The target is ATP-binding domain 1 family member B, from Chryseobacterium.

Target sequence: MSAKMFFFTTDDGQFLTEDEALEQGNYQKHIWINNALKKEEIYREHQLWGGVYYLLPEENLTDILLALDTNLNWTIKDNKQLVNGYTIWDCKSYDRLEQASTYSKIVLDADDNEIAIITYDSITHQVKRGLKIYKIGNKPIPWGDPEAVFDEDTDIVFIFGEDGEVDTVHVSDVLFSNDFSYTASQFFRAAGNFFEEMGLSDNEIYYYTHIEPIVPNFK

Starting minibinder: MKKKKKVSEEELKAMVKRGKKLKKKLFLISFSGGTLAPYRVVEIRLEKLLEELKNVEYDDPDDEYIYISGVEDLIKEVKKIIKEKQ

This is the structural model for those sequences.
């Protein structure tokens, strides 16, 4: 017999009692079986919309998809790996089975922040695109006002194309009006000073400028 | 007439930070090819944030415009994505 435990949250993870969740009709139900998170259900207007299912190695994907109701929206996570303190999940997403499935790998740091996402063609298994996130913090903005600094929440996002090379560099820190996108050529023309100013090692620079390796390999 | 709420500088900064996090989450979901459900979560949280930002008494009207129009634009973006995936 499996031990089931449920708890309920808002969409941003704040705890709800069962009565509060059912009254509101917009909530998440988190299902634990034998002390392991098994499924997260997303409810809207009192109806199940889908969610996330954590697949065990002994489970059959086809059987699980049939049991989950194929008319709903499910993300299947499996093949959890721990590499150098980073977590890697394989993710397959299904939108009502009328949509093509998607396949990606997501890399999390020790604080569970997503730091890399690689998306693959579901048929050829070739890289379609990827991103890697560098948190820059309150460092000086190398263009415009020389006294300007990045907000502490600033991310520099290196975006990779199908060839595994950086296509675009995106500055993603500012609320709504000050995001900057550069072609790789524009950024790397300026970035020689940028990487030096940030104090990145050769290994760090290599990681952020190449799709492989997907997991950081520096100290 | 409903009076707007005077909030501390710290409270307003926290609201803006919630908006930045939702913008980032929308970007990451889109990049990973996520399902409709995560997009609906982002949409609902953005709509709640918009209501909160509209109820703030602003010292700087430029901040009011930037924050409200920015969240409205994000809501339009996520609704477009949801429509395209249905």
């Amino acid at each position: 017999m499996s031990a089931k435990m449920f708890f309920f949250t808002t969409d941003d993870g704040q705890f709800l009692t069962e009565d509060e969740a059912l009254e509101q009709g917009n909530y998440q139900k988190h299902i634990w079986i034998n002390n392991a998170l098994k499924k997260e259900e997303i409810y809207r207007e009192h109806q199940l919309w889908g969610g996330v299912y954590y697949l065990l190695p002994e489970e059959n994907l086809t059987d699980i998809l049939l049991a989950l109701d194929t008319n709903l929206n499910w993300t299947i996570k499996d093949n959890k790996q721990l590499v150098n303190g980073y977590t890697i999940w394989d993710c397959k997403s299904y939108d009502r089975l009328e949509q093509a499935s998607t396949y990606s790998k997501i890399v999390l740091d020790a604080d569970d922040n997503e730091i890399a996402i690689i998306t693959y063609d579901s048929i050829t298994h070739q890289v379609k695109r990827g991103l890697k996130i560098y948190k820059i913090g309150n460092k000086p903005i190398p263009w415009g006002d020389p006294e300007a600094v990045f907000d502490e929440d600033t991310d520099i996002v290196f975006i990779f194309g199908e060839d595994g090379e950086v296509d675009t560099v995106h500055v993603s820190d500012v609320l709504f009006s000050n995001d900057f996108s550069y072609t790789a050529s524009q950024f790397f023309r300026a970035a020689g000073n940028f990487f030096e100013e940030m104090g990145l090692s050769d290994n760090e620079i290599y990681y952020y400028t190449h799709i492989e390796p997907i997991v950081p390999n520096f100290k | 007439m409903k009076k707007k709420k005077k909030v501390s500088e710290e409270e307003l900064k926290a609201m803006v930070k919630r908006g930045k996090k939702l913008k980032k989450k929308l970007f990451l979901i889109s990049f990973s090819g996520g399902t409709l459900a995560p997009y609906r979560v982002v949409e609902i949280r953005l709509e709640k944030l918009l209501e909160e930002l509209k109820n703030v008494e602003y010292d700087d009207p430029d901040d009011e415009y930037i924050y409200i129009s920015g969240v409205e634009d994000l809501i339009k973006e996520v609704k477009k994505i949801i429509k395209e995936k249905q």

All structures and binding outcomes here are predicted by computer, and none is measured.

What happens if the binder changes phenylalanine 27 to arginine and glutamine 86 to tyrosine?

Prediction: The variant ranks worse, so the starting design remains the template. Phe27 rests on target Leu131 and Val157, while Gln86 grazes target Trp49. The variant cannot be placed reliably, but a charge probably suits the greasy Leu131 patch poorly.

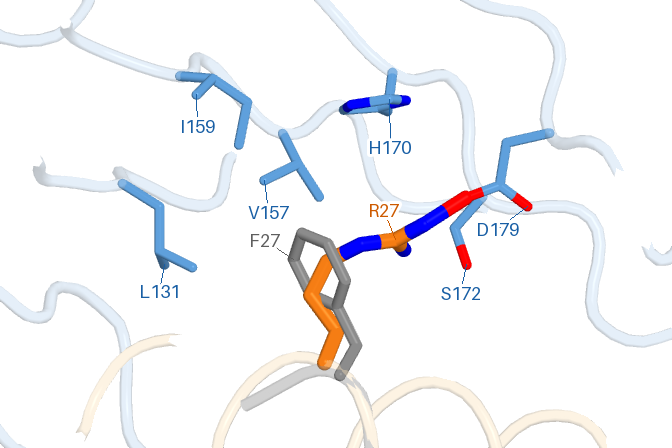
Phenylalanine 27 (old, gray) to arginine (new, orange), near target Leu131 and Val157 (blue). Throughout, dashed lines are the polar contacts of just the one model drawn; the text follows the consensus of the predictions, so the two can differ.

How about lysine 23 to arginine with leucine 74 to glutamine?

Prediction: The pair is expected to hurt. Lys23 forms a salt bridge with target Asp179 and hydrogen-bonds to the target backbone at Val174; Leu74 brushes target Phe176. Without a dependable structure for the variant, the cause stays open.

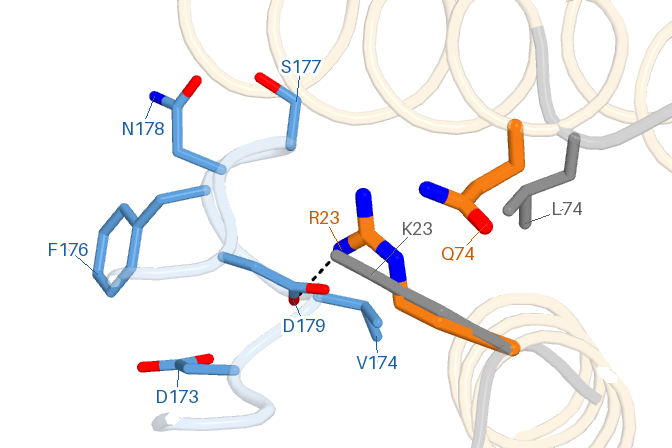
Lysine 23 to arginine and leucine 74 to glutamine, near target Phe176 and Asp179.

What of arginine 40 to methionine plus arginine 45 to glutamine?

Prediction: This variant outperforms the template in silico and replaces it. Met40 keeps the contact with target Trp49. Gln45 still touches target Asp11, but loses the hydrogen bond to its backbone and the contact with neighboring Asp12. Methionine may suit the aromatic ring, though neither change is tested alone.

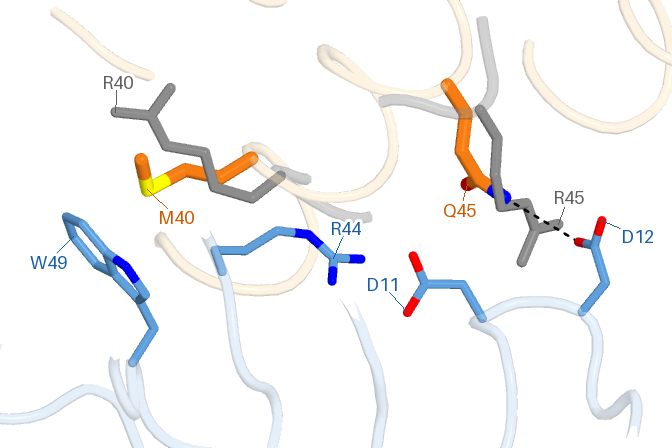
Arginine 40 to methionine and arginine 45 to glutamine, near target Trp49 and Asp11.

How does alanine 37 to proline fare?

Prediction: It ranks better and is kept. Ala37 only skims target Ile42, Trp49 and Asn73; Pro37 nestles against these and Gly50. Its ring probably fills spare room, and proline is often tolerated near the start of a helix, as here in the second.

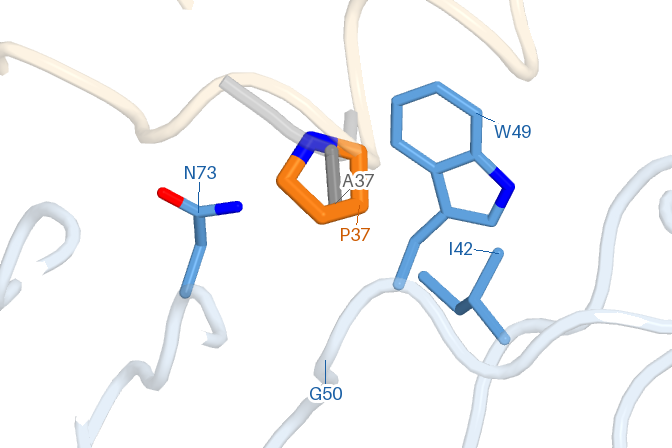
Alanine 37 to proline, among target Ile42, Trp49, Gly50 and Asn73.

What follows from lysine 23 to glutamate and methionine 40 to lysine?

Prediction: Together they are predicted to be very harmful. In the template, Lys23 pairs with target Asp179 and Met40 lies on target Trp49. No reliable arrangement emerges for the variant, but glutamate would plausibly turn attraction to Asp179 into repulsion.

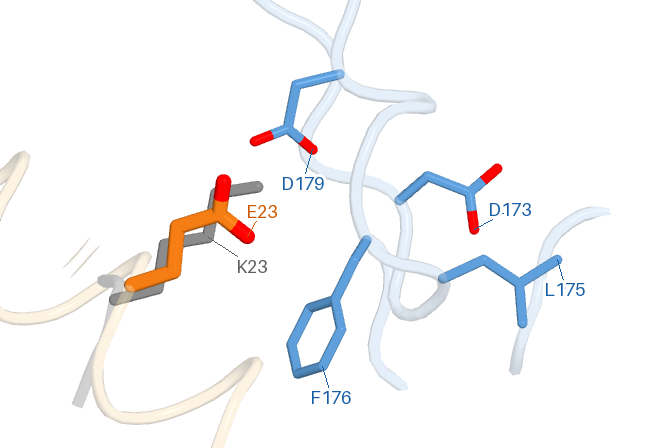
Lysine 23 to glutamate, near target Phe176 and Asp179.

And leucine 28 to tryptophan with serine 32 to alanine?

Prediction: The variant ranks far worse. Trp28 retains leucine's contacts with target Glu114, Ile117, Leu131 and Ile133 and adds Ala116, while Ala32 loosens serine's contact with target Ile117. Tryptophan may crowd this surface: touching more need not mean fitting better.

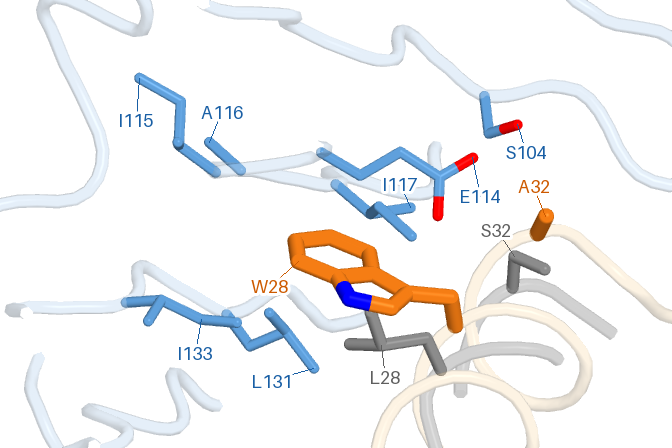
Leucine 28 to tryptophan and serine 32 to alanine, near target Ile117 and Leu131.

What if phenylalanine 31 goes to proline and glutamine 86 to glutamate?

Prediction: This is expected to hurt badly. Phe31 sits against target Ile117, Arg129, Gly130, Leu131 and Ile159, and its backbone hydrogen-bonds to Arg129; Gln86 is peripheral. The variant's placement is uncertain, but proline removes the aromatic ring and may distort the first helix.

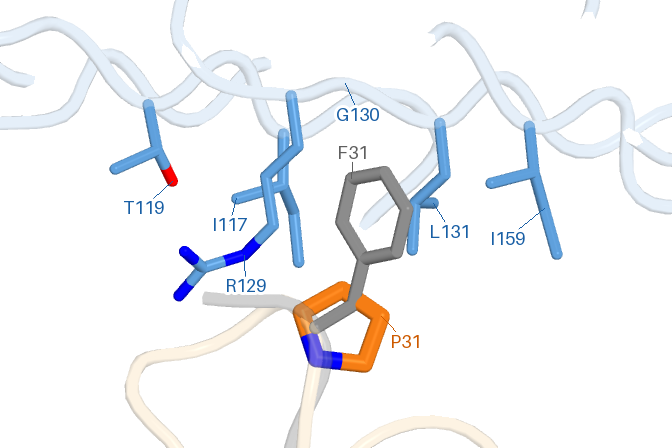
Phenylalanine 31 to proline, near target Ile117, Arg129 and Ile159.

Does lysine 17 to asparagine make a difference?

Prediction: It underperforms in silico. Either residue only just reaches target Asp153, so direct contacts explain little. Losing a positive charge near that acid may matter.

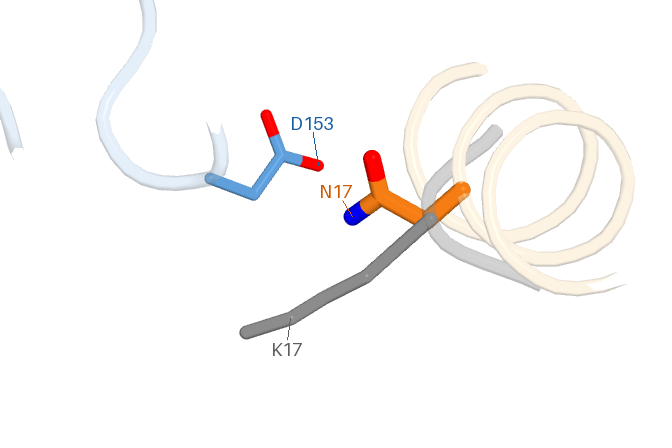
Lysine 17 to asparagine, beside target Asp153.

Where do lysine 17 to glutamine and proline 37 to lysine lead?

Prediction: The variant ranks far worse, and its position on the target is unresolved. A long, charged lysine may fit poorly where Pro37 meets target Ile42 and Trp49, although the charge near target Asp153 disappears too.

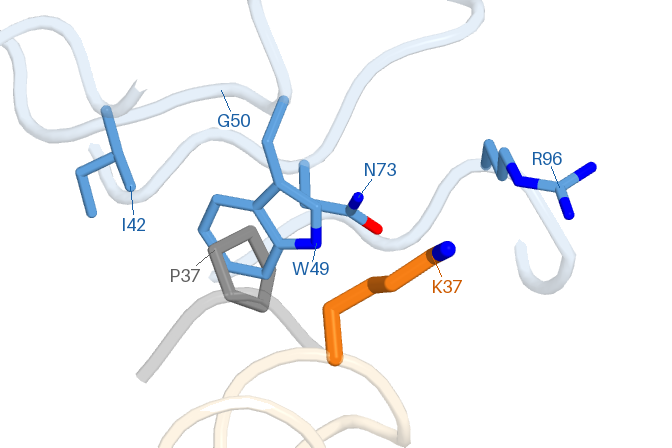
Proline 37 to lysine, near target Ile42, Trp49 and Arg96.

What comes of valine 16 to leucine with phenylalanine 31 to tryptophan?

Prediction: The combination is predicted to be harmful. Leu16 gains a contact with target Leu175. Trp31 stays in phenylalanine's site but loses target Ile117, and its backbone hydrogen bond moves from target Arg129 to Thr119. The larger ring may sit less comfortably.

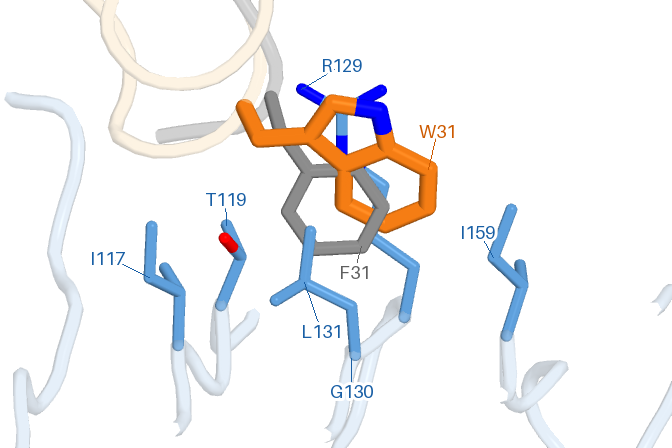
Phenylalanine 31 to tryptophan, near target Ile117, Thr119 and Arg129.

How about phenylalanine 31 to serine with glycine 33 to alanine?

Prediction: This pair underperforms severely in silico, with no trustworthy structure. Serine probably cannot cover Phe31's hydrophobic site, and alanine may strain the loop where Gly33's backbone hydrogen-bonds to target Thr102.

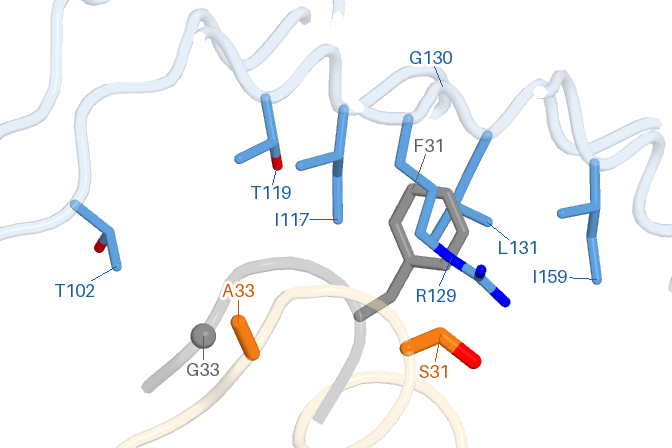
Phenylalanine 31 to serine and glycine 33 to alanine, near target Thr102 and Ile117.

What do lysine 23 to arginine and methionine 40 to tyrosine do?

Prediction: They are expected to hurt greatly. Arg23 preserves the salt bridge to target Asp179 but lacks the hydrogen bond that this template's lysine makes to the backbone of target Phe176. Tyr40, like methionine, leans on target Trp49. These modest differences hardly explain so large a drop.

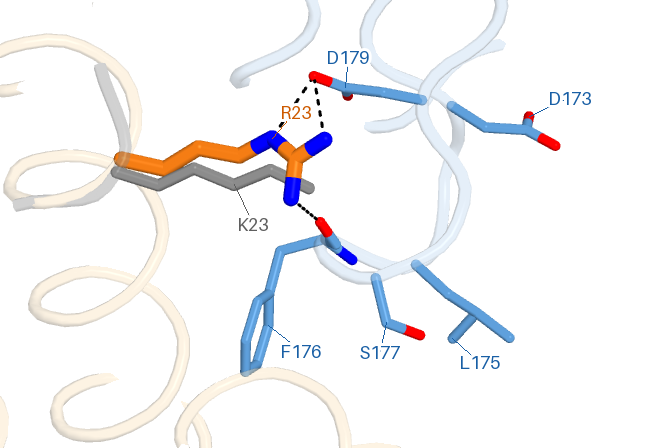
Lysine 23 to arginine, near target Phe176 and Asp179.

And proline 38 to phenylalanine together with leucine 53 to phenylalanine?

Prediction: The pair is predicted to be helpful, and both changes enter the template. Neither old residue touches the target consistently. Now Phe38 meets target Ile42 and Val52, and Phe53 meets target Phe176. Added hydrophobic contact from the second helix is a likely reason, though the credit cannot be divided.

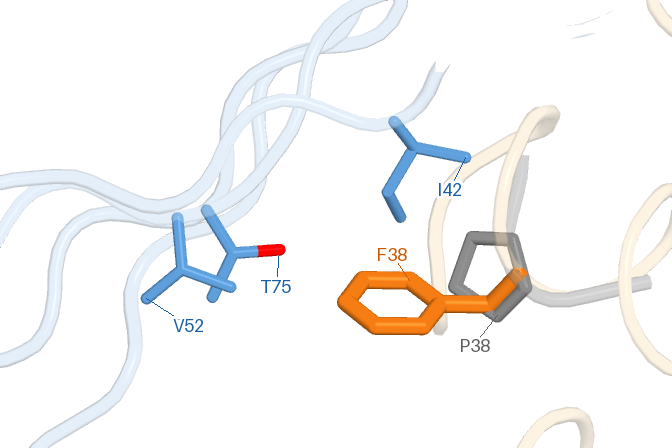
Proline 38 to phenylalanine, near target Ile42, Val52 and Thr75.

What about lysine 17 to aspartate with leucine 28 to tryptophan?

Prediction: The variant ranks far worse. Lys17 forms a salt bridge with target Asp153 in this template, whereas Asp17 puts like charges together. Trp28 gains target Ile106 but loses Leu131. Both repulsion and bulk may contribute, in keeping with earlier variants at these positions.

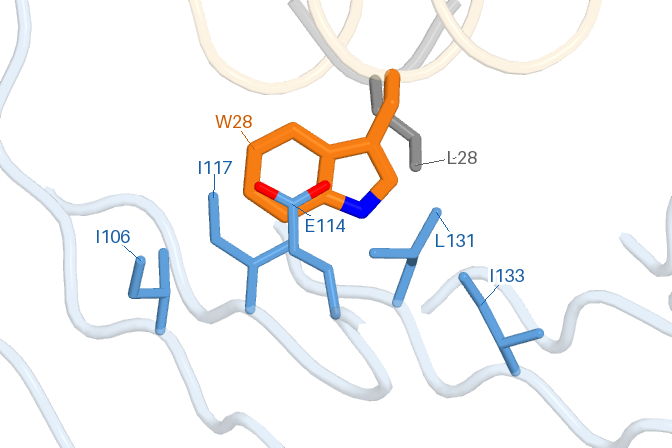
Leucine 28 to tryptophan, near target Ile106, Ile117 and Leu131.

How do lysine 24 to arginine and glutamine 86 to isoleucine fare?

Prediction: They underperform in silico. Arg24 keeps the salt bridge with target Asp155 and remains near the target's positive Lys135. The backbone of Ile86 gains a hydrogen bond to target Arg96, while binder Leu74 loses target Phe176. The contacts offer no clear explanation.

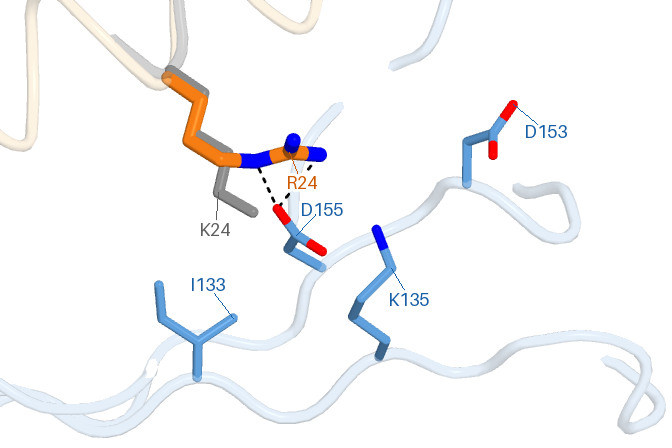
Lysine 24 to arginine, near target Lys135 and Asp155.

What happens with isoleucine 44 to alanine and glutamate 72 to lysine?

Prediction: The variant ranks better and becomes the template. Ala44 only grazes target Arg44, which isoleucine presses against, and binder position 72 has no lasting target contact either way. The contacts do not account for the gain, though extra positive charge might suit the target's many acidic residues.

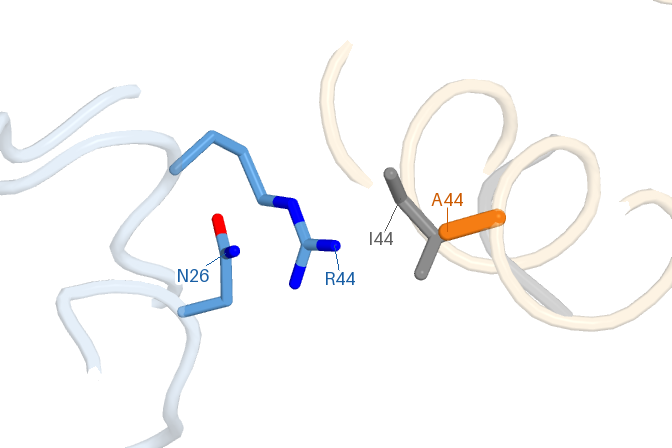
Isoleucine 44 to alanine, near target Asn26 and Arg44.

That variant is the best overall, ranking far better than the start in silico. It carries Pro37, Phe38, Met40, Ala44, Gln45, Phe53 and Lys72.

Final sequence: MKKKKKVSEEELKAMVKRGKKLKKKLFLISFSGGTLPFYMVVEAQLEKLLEEFKNVEYDDPDDEYIYISGVKDLIKEVKKIIKEKQ

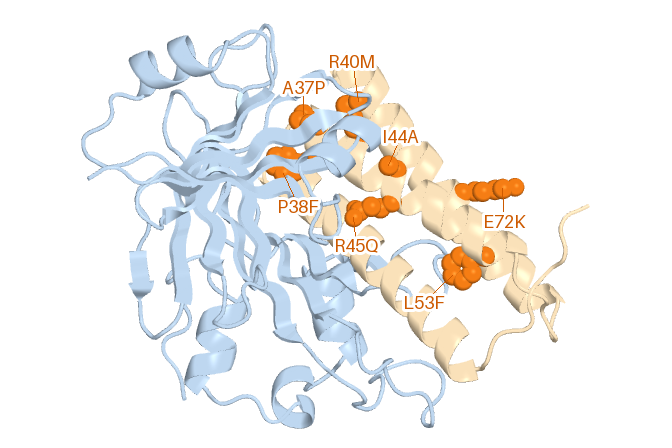
The final complex, with the target pale blue, the binder pale orange and the changed side chains as orange spheres.

So what does this target want from a binder? Along the binder's first helix, the predictions favor hydrophobic Phe27, Leu28 and Phe31 against the target strands bearing Ile117 and Leu131. They also favor lysines facing the target's aspartates: Lys17 by Asp153, Lys23 by Asp179 and Lys24 by Asp155. Binder Lys20 pairs with target Asp151 but is never varied.

On the second helix, they favor a compact proline at 37 and nonpolar side chains at 38 and 40, covering target Ile42, Trp49 and Val52, with an aromatic ring at 53 against target Phe176.

They argue against removing the positive charge at binder position 17, replacing lysine at 23 or 24 even with arginine, putting a charge at 27 or 37, enlarging 28 or 31 to tryptophan, and giving up the aromatic ring at 31. Most of these lessons come from paired changes; only proline at 37 and asparagine at 17 are tested alone.